Substitutions in a minibinder against a pentapeptide repeat protein

The starting design is a 72-residue minibinder that lays its first strand along an edge of its target, a pentapeptide repeat protein from Pseudonocardiaceae. All structures and outcomes here are computed predictions, with no experimental check behind them.

Target: MRSVDLSGTKFSPLEFSDVRFEDVELSNAPWHGVRARRTEIVRSRTVGFRLSLASANDVHVDGCRLDYASIHVESVKGAPVFHSCTFREATISGGLSNVVFSDCSLDGVEFEATKAAGCDLTTSRIAGARGLLGPRGARIAAEQAASAAIIIATEAGLRVRAPHLFPRIAIVPTRESE

Starting design: MFSRIQHIKANFAGARVLLEIDRETGEPAVSPLTSSDEDDTYEFNLNGFRYELTQRNGKVTFELLEDLRKRR

Backbone model:
């Protein structure tokens, strides 16, 4: 069953206050320009969720599978916290200042952000993320930087070559794997 | 520190509405904030309750259809 039932209707949330969305069907829901206070989205179905936050104060998204989602954050006042979420094939855009990704998997995500001062990625998996040069100012741990080094270098314009390959042996050998 | 009453302001069928939902009982209320000639119906689930939001002939209603927590 699709989300019960944003299909074919003209419903568009604008503001939430004191709302807990638990176990809710939000797949492919288009929530544009939402301002939220004291709002939780918890263990809900959010595949393909299209969320644009104009502001967020005390907003938490917890235990949600945000695969294929489009998350846009615009507010300079308050920022959401994502905890234990996945973002495979999702896009995260806008300003990510102070946004927290706690214990999330960001593998397969595309960042289209331009500012991220105060954004915290230190407890999340980022090795499979793309666009990591976009969220300027985000915090990562040293081991995260090491695990994402090839992606970061490639995005910075460096040509990363596999170890043990020499150009004049172009005829071979990636003999490492015969 | 969530209050007992959940508040959702939304555009629906060309009008702005305020939905209020008692967190524990699921009891719904709606206040139209603007008006519209559009008719529409929207069903959704929230926290184990199924609701229907309807605008028809310039009147909006917001009803609890089912307590899903009691399904087998």

Binder residues H7, K9, N11 and A13 pair backbone to backbone with the target between K10 and S17. Binder A10, F12, L19, Y42 and L53 gather around target F11, while binder I8 meets target F16 and V19, and binder L46 meets target F21. Near the binder's N-terminus, F2 lies against target D18, R38, T39 and E40. Salt bridges join binder K9 to target E15 and binder E38 to target K10.

Each trial alters the best binder so far, called the parent sequence, and is compared with it.

Trial 1. L46→M, in strand 4, is expected to enhance affinity. Leucine touches target F21, whereas methionine reaches both V19 and F21, so a longer, more flexible side chain may fit this hydrophobic patch better. Binder F44 also gains contact with target F21, and binder R23 and N47 make new contacts with target D18. M46 is carried forward.

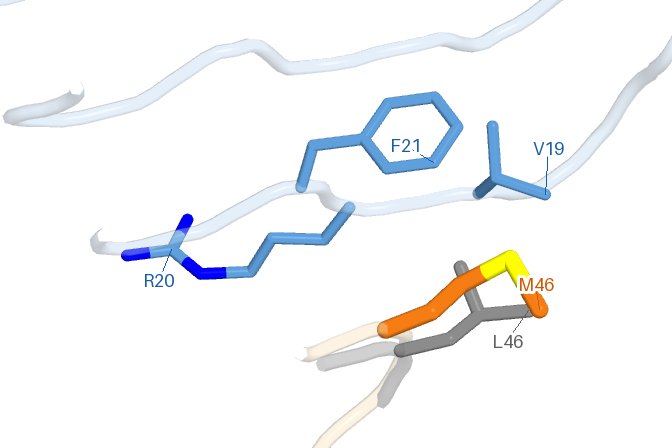
L46→M beside target V19, R20 and F21, with the old binder laid onto the new pose, the old side chain gray, the new one orange and target residues blue. Throughout, dashed lines are the polar contacts of just the one model drawn; the text goes by what most predictions agree on, which may be fewer bonds.

Trial 2. With I8→F in strand 1, computed binding goes down sharply. Isoleucine rests against target F16. Phenylalanine touches V19 and F21 as well, but the binder adopts a different pose. The ring may be too bulky for the original arrangement, and reaching more residues does not make up for that.

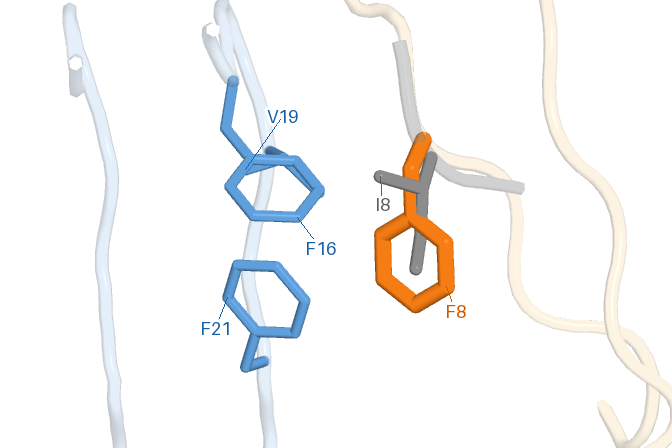
I8→F with target F16, V19 and F21, the old binder superposed on the new pose.

Trial 3. The predicted effect of F12→S, in strand 1, is strongly negative. Binder F12 lies against target K10 and F11, and with serine the binder can no longer be placed reliably. A small hydroxyl side chain probably leaves a gap in the nonpolar cluster around target F11.

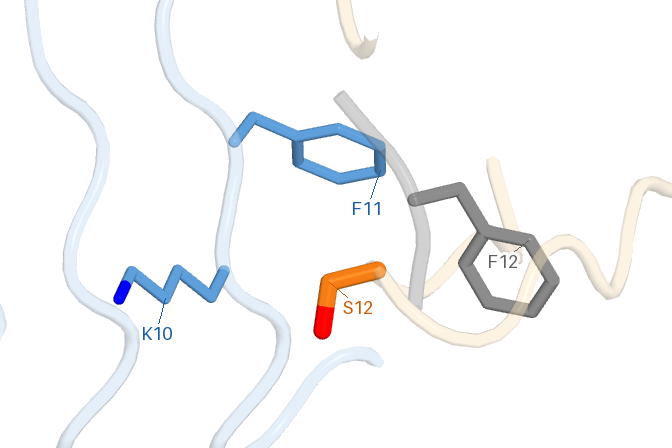
F12→S next to target K10 and F11.

Trial 4. Y42→R, in strand 4, is expected to reduce affinity greatly. In the parent sequence, the tyrosine contacts target F11 and hydrogen bonds to the backbone of target E25. The variant has no dependable binding mode, plausibly because a flexible, charged side chain is a poor replacement for a ring beside phenylalanine.

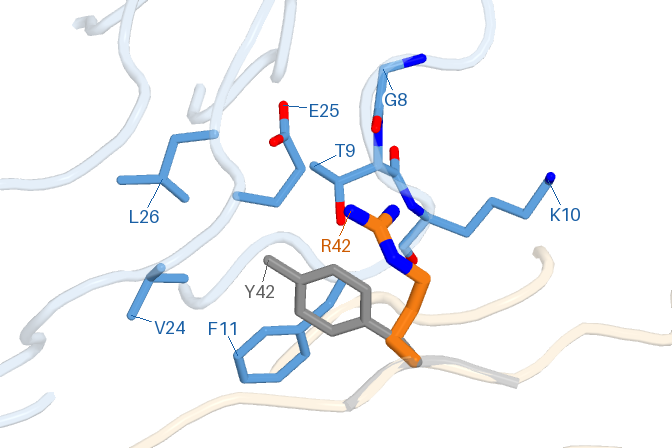
Y42→R laid onto the earlier pose, near target residues including K10, F11 and E25.

Trial 5. Computed binding goes up with A10→L in strand 1. Alanine touches target F11 and P13, while leucine keeps only F11 and the pose shifts. Binder F2 gains contact with target T39 and E40, and binder S3 gains a backbone hydrogen bond to target D18. In exchange, hydrogen bonds are lost from binder Q6 to target S17 and D18 and from binder K9 to target L14. The benefit may come from filling more space beside F11, from the reseating, or both. L10 joins the parent sequence.

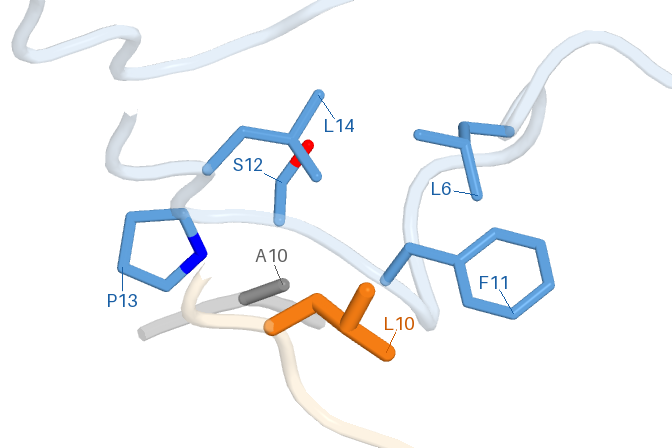
A10→L among target L6, F11, S12, P13 and L14.

Trial 6. M1→L, at the N-terminus, has a large negative predicted effect. Methionine only grazes target D18 and R38, and leucine makes no consistent contact. So small a difference does not explain the size of the drop.

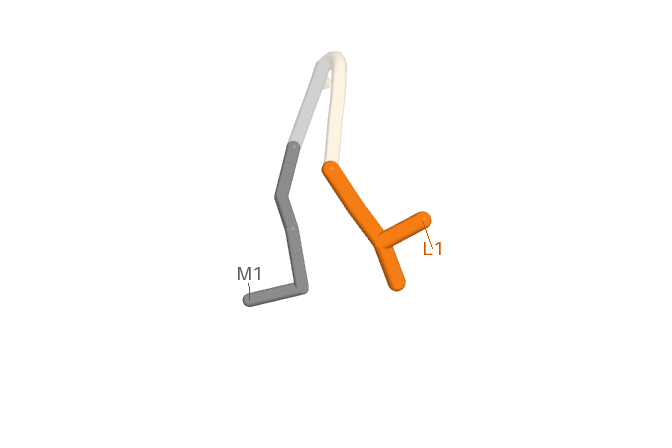
M1→L, with no target residue near enough to draw.

Trial 7. Together, M1→W, R16→N and F44→V send computed binding far down. M1 is peripheral, but R16 in strand 2 forms a salt bridge with target E15 and both touches and hydrogen bonds to target P13, while F44 in strand 4 meets target L6. Asparagine lacks the charge and valine the reach for these roles. The variant's placement is uncertain, and no single substitution can be blamed.

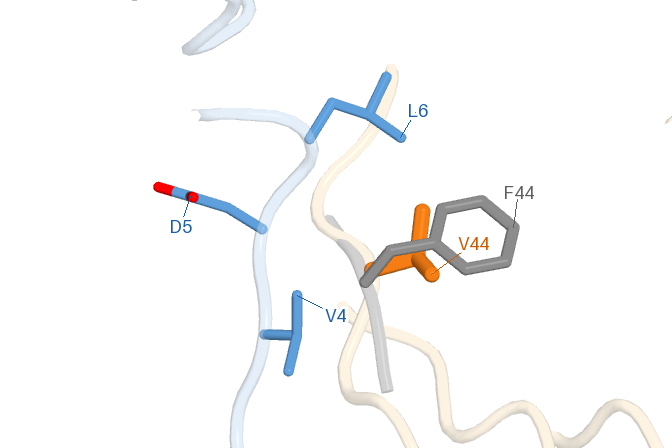
F44→V near target V4, D5 and L6.

Trial 8. N45→S, in strand 4, is expected to reduce affinity substantially. The asparagine makes only glancing contact with target V4, yet shortening it to serine leaves the binder without a well-defined pose. The contacts offer no clear reason.

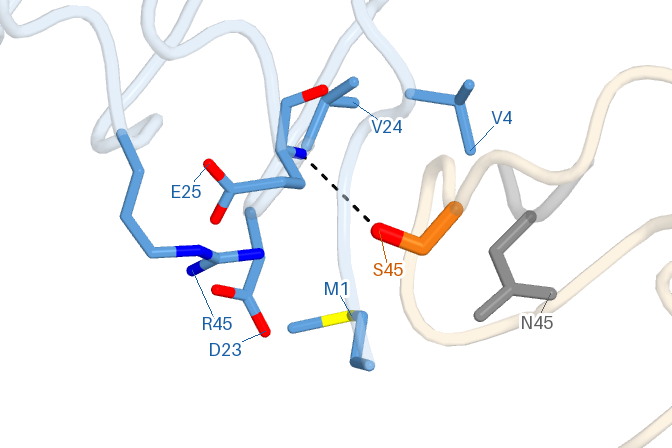
N45→S with nearby target residues including V4, D23, V24 and E25.

Trial 9. For Y42→I, the predicted effect is strongly negative. The tyrosine now lies against target V4, L6 and F11 and hydrogen bonds to the L6 backbone. With isoleucine, no reliable complex emerges. Since both a charged and an aliphatic replacement fare badly, the position seems to need tyrosine's ring, its hydroxyl, or both.

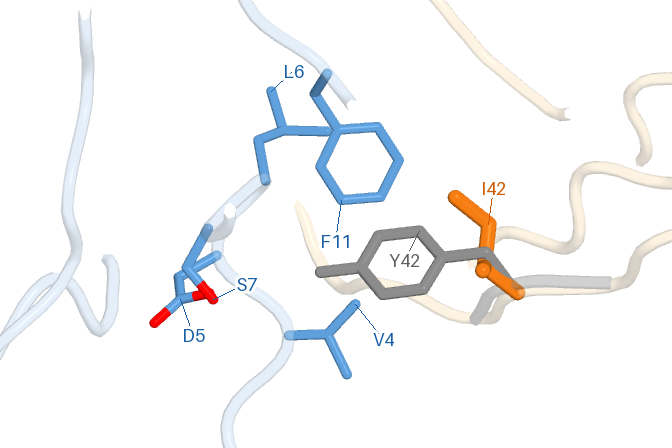
Y42→I laid onto the earlier pose, near target residues including V4, L6 and F11.

Trial 10. Computed binding falls steeply with Y42→K, E43→I and N47→Q. Besides losing the tyrosine, the binder changes E43, which brushes target V4, and loop residue N47, which hydrogen bonds to the backbone of target R20 and E22. Where the variant sits is unclear. Trials 4 and 9 suggest that removing Y42 could be enough, though its share is not isolated here.

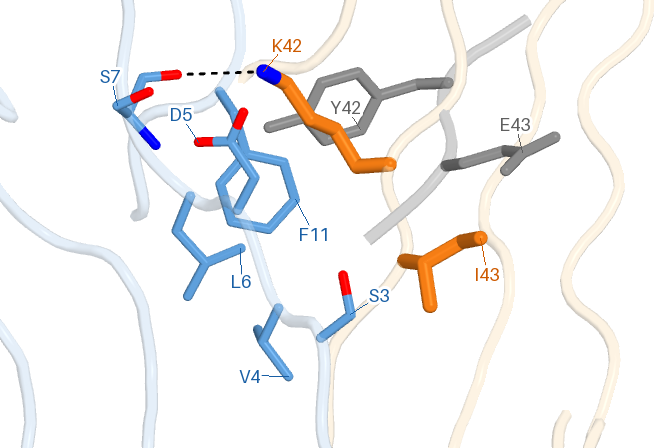
Y42→K and E43→I beside target S3 through S7 and F11.

Trial 11. N11→E, in strand 1, is expected to reduce affinity by a wide margin. Asparagine touches target F11, pairs with its backbone and hydrogen bonds to the backbone of target S12. Glutamate has only backbone pairing with S12. The pose shifts, and although binder K9, L10 and F44 pick up contacts, binder R16 loses its hold on target P13 and E15. The short, neutral amide may help keep this stretch aligned.

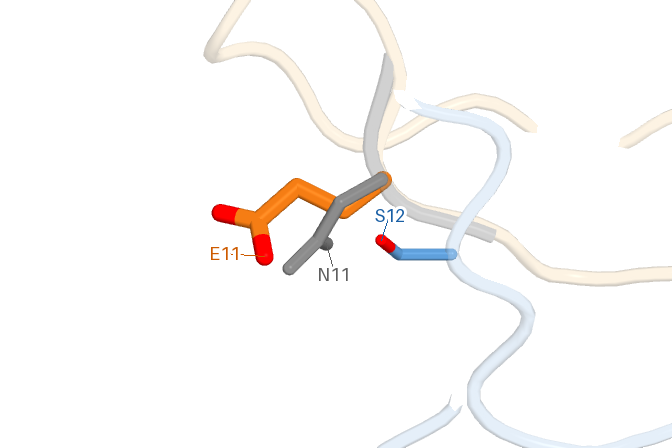
N11→E beside target S12, the old binder superposed on the new pose.

Trial 12. The combination of H7→K, L10→G and N47→G has a negative predicted effect. Position 7 keeps its backbone pairing with target S17. G10 merely skims target F11, P13 and L14, where leucine sits firmly against F11, and G47 loses the hydrogen bonds to target R20 and E22. The glycines are the likelier cause, although neither is tested alone.

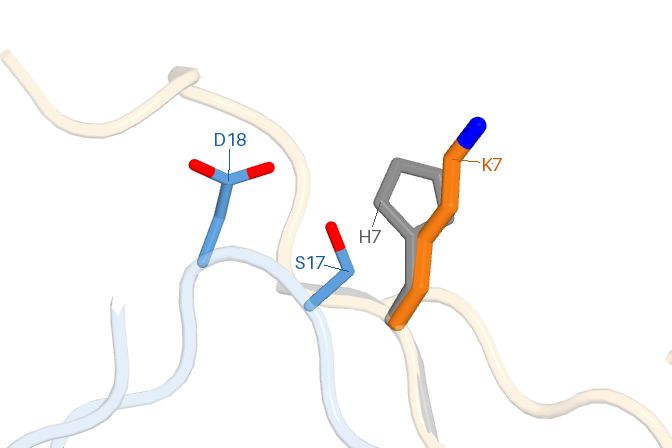
H7→K next to target S17 and D18.

Trial 13. With L10→Q, S35→P and Y42→R, computed binding goes down heavily. Loop residue S35 has no lasting target contact, but L10 and Y42 both cover target F11, and their replacements are much more polar. The variant cannot be positioned with confidence. That matches Y42→R alone and says little about the other two substitutions.

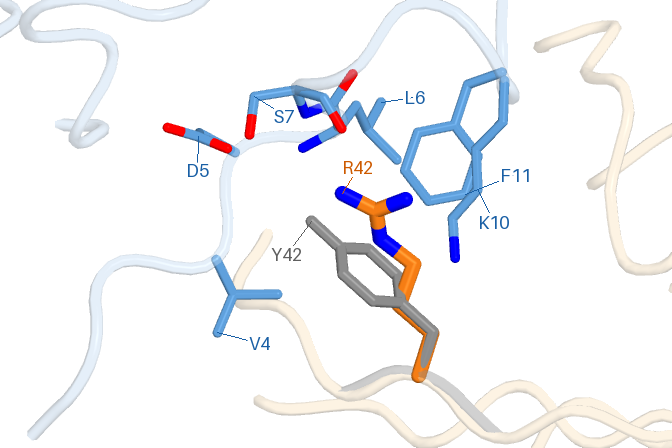
Y42→R laid onto the earlier pose, with target V4 through S7, K10 and F11.

Trial 14. M1→L, H7→K and R50→V together are expected to enhance affinity. The contacts do not show why: position 1 still grazes target D18 and R38, position 7 still pairs with target S17, and position 50 in strand 5 has no stable contact either way. M1→L alone is strongly unfavorable in trial 6, so its effect may depend on context or be outweighed here. All three enter the parent sequence.

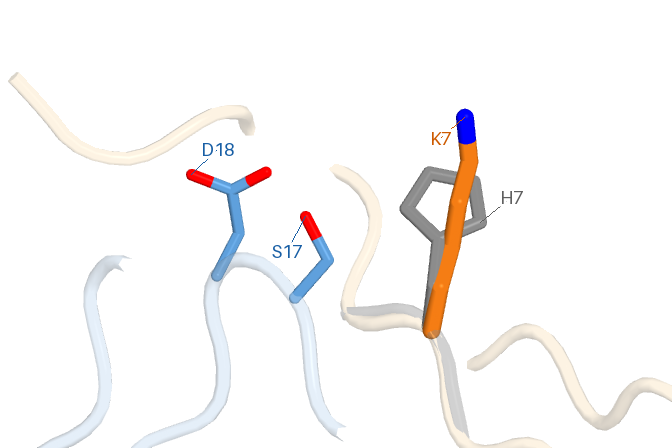
H7→K alongside target S17 and D18.

Trial 15. Computed binding goes down with F2→H in the N-terminal loop. Phenylalanine spreads across target D18, R38, T39 and E40, whereas histidine rests only against R38 and makes a backbone hydrogen bond to D18. Although these target residues are polar, their side-chain carbons may offer a surface better suited to the larger, nonpolar ring.

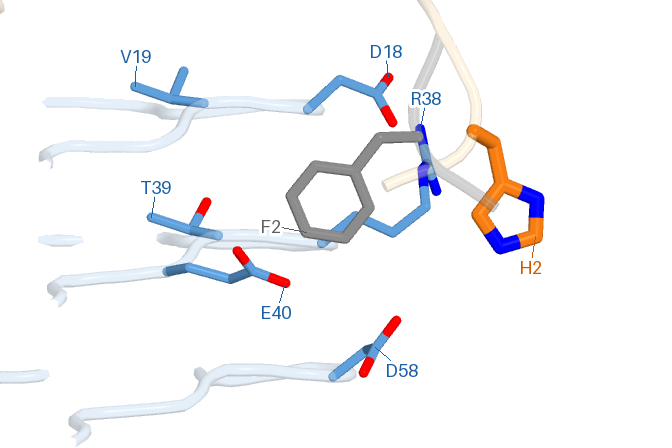
F2→H near target residues including D18, R38, T39 and E40.

Trial 16. The predicted effect of L1→F is roughly neutral. Either side chain only brushes target D18 and R38, so the ring apparently finds nothing more to engage. The parent sequence keeps L1.

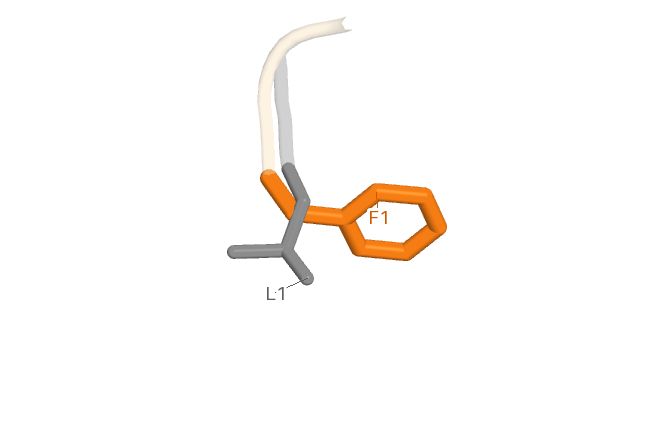
L1→F, with no target residue within drawing range.

Trial 17. F2→H, I5→V and N11→E are expected to reduce affinity severely. H2 loses phenylalanine's hold on the patch around target R38, and E11 again trades its contacts with target F11 for backbone pairing with S12. Position 5 in strand 1 stays marginal, near target D18, and binder L10 loses contact with target L14. The substitutions at 2 and 11 are each unfavorable alone, so both probably contribute.

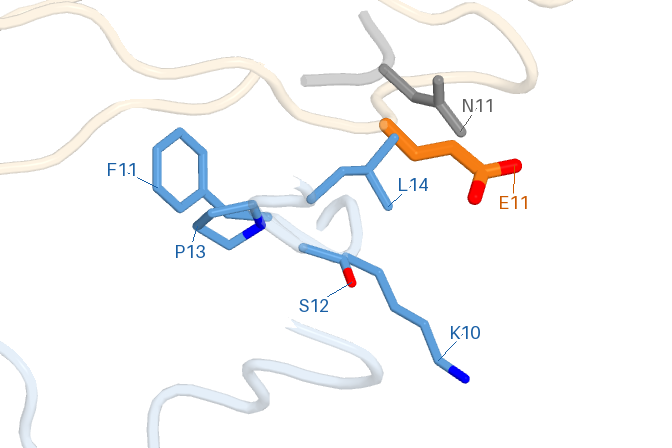
N11→E beside target K10 through L14.

Trial 18. For F2→Y, K7→A and F44→Y, the predicted effect is strongly negative. Y2 gains a hydrogen bond to target E40 but loses T39, A7 still pairs with target S17, and Y44 still meets target L6. Binder L10 loses contact with target L14. Partly burying new hydroxyls could be costly, but these modest changes neither explain the large drop nor single out a cause.

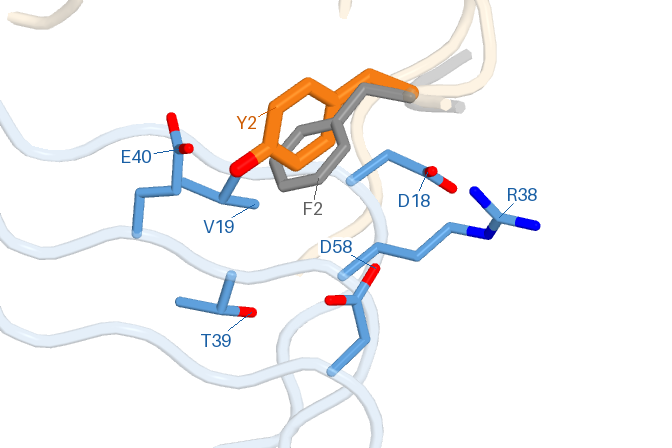
F2→Y near target residues including D18, R38, T39 and E40.

The best design overall comes from trial 14 and carries M1→L, H7→K, A10→L, L46→M and R50→V. Its computed binding is far better than that of the starting design, and its interface is predicted with confidence.

Final design: LFSRIQKIKLNFAGARVLLEIDRETGEPAVSPLTSSDEDDTYEFNMNGFVYELTQRNGKVTFELLEDLRKRR

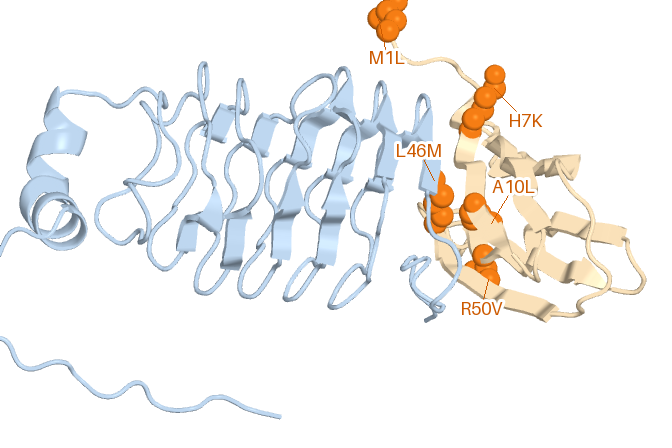
The final complex, with the target pale blue, the binder pale orange and side chains that differ from the start as orange spheres.

The predictions favor a binder that pairs its backbone with the target and covers the neighboring hydrophobic residues. Binder K7, K9 and N11 pair with target S17, E15 and F11, and binder N45 pairs with target V4. Around target F11, the preferred binder side chains are leucine at 10, phenylalanine at 12 and tyrosine at 42. Isoleucine at 8 suits target F16, flexible methionine at 46 suits target F21, and phenylalanine at 2 suits the patch around target R38. Binder F44 against target L6, the R16 salt bridge to target E15, and the N47 hydrogen bonds to target R20 and E22 also look worth keeping, though they are changed only in combinations.

The predictions disfavor small polar or charged side chains in the cluster around target F11, isoleucine at binder position 42, a bulky ring at 8, histidine at 2, glutamate at 11 and serine at 45. Binder positions 1, 7 and 50 give no clear side-chain rule, so L1, K7 and V50 are best carried as a set.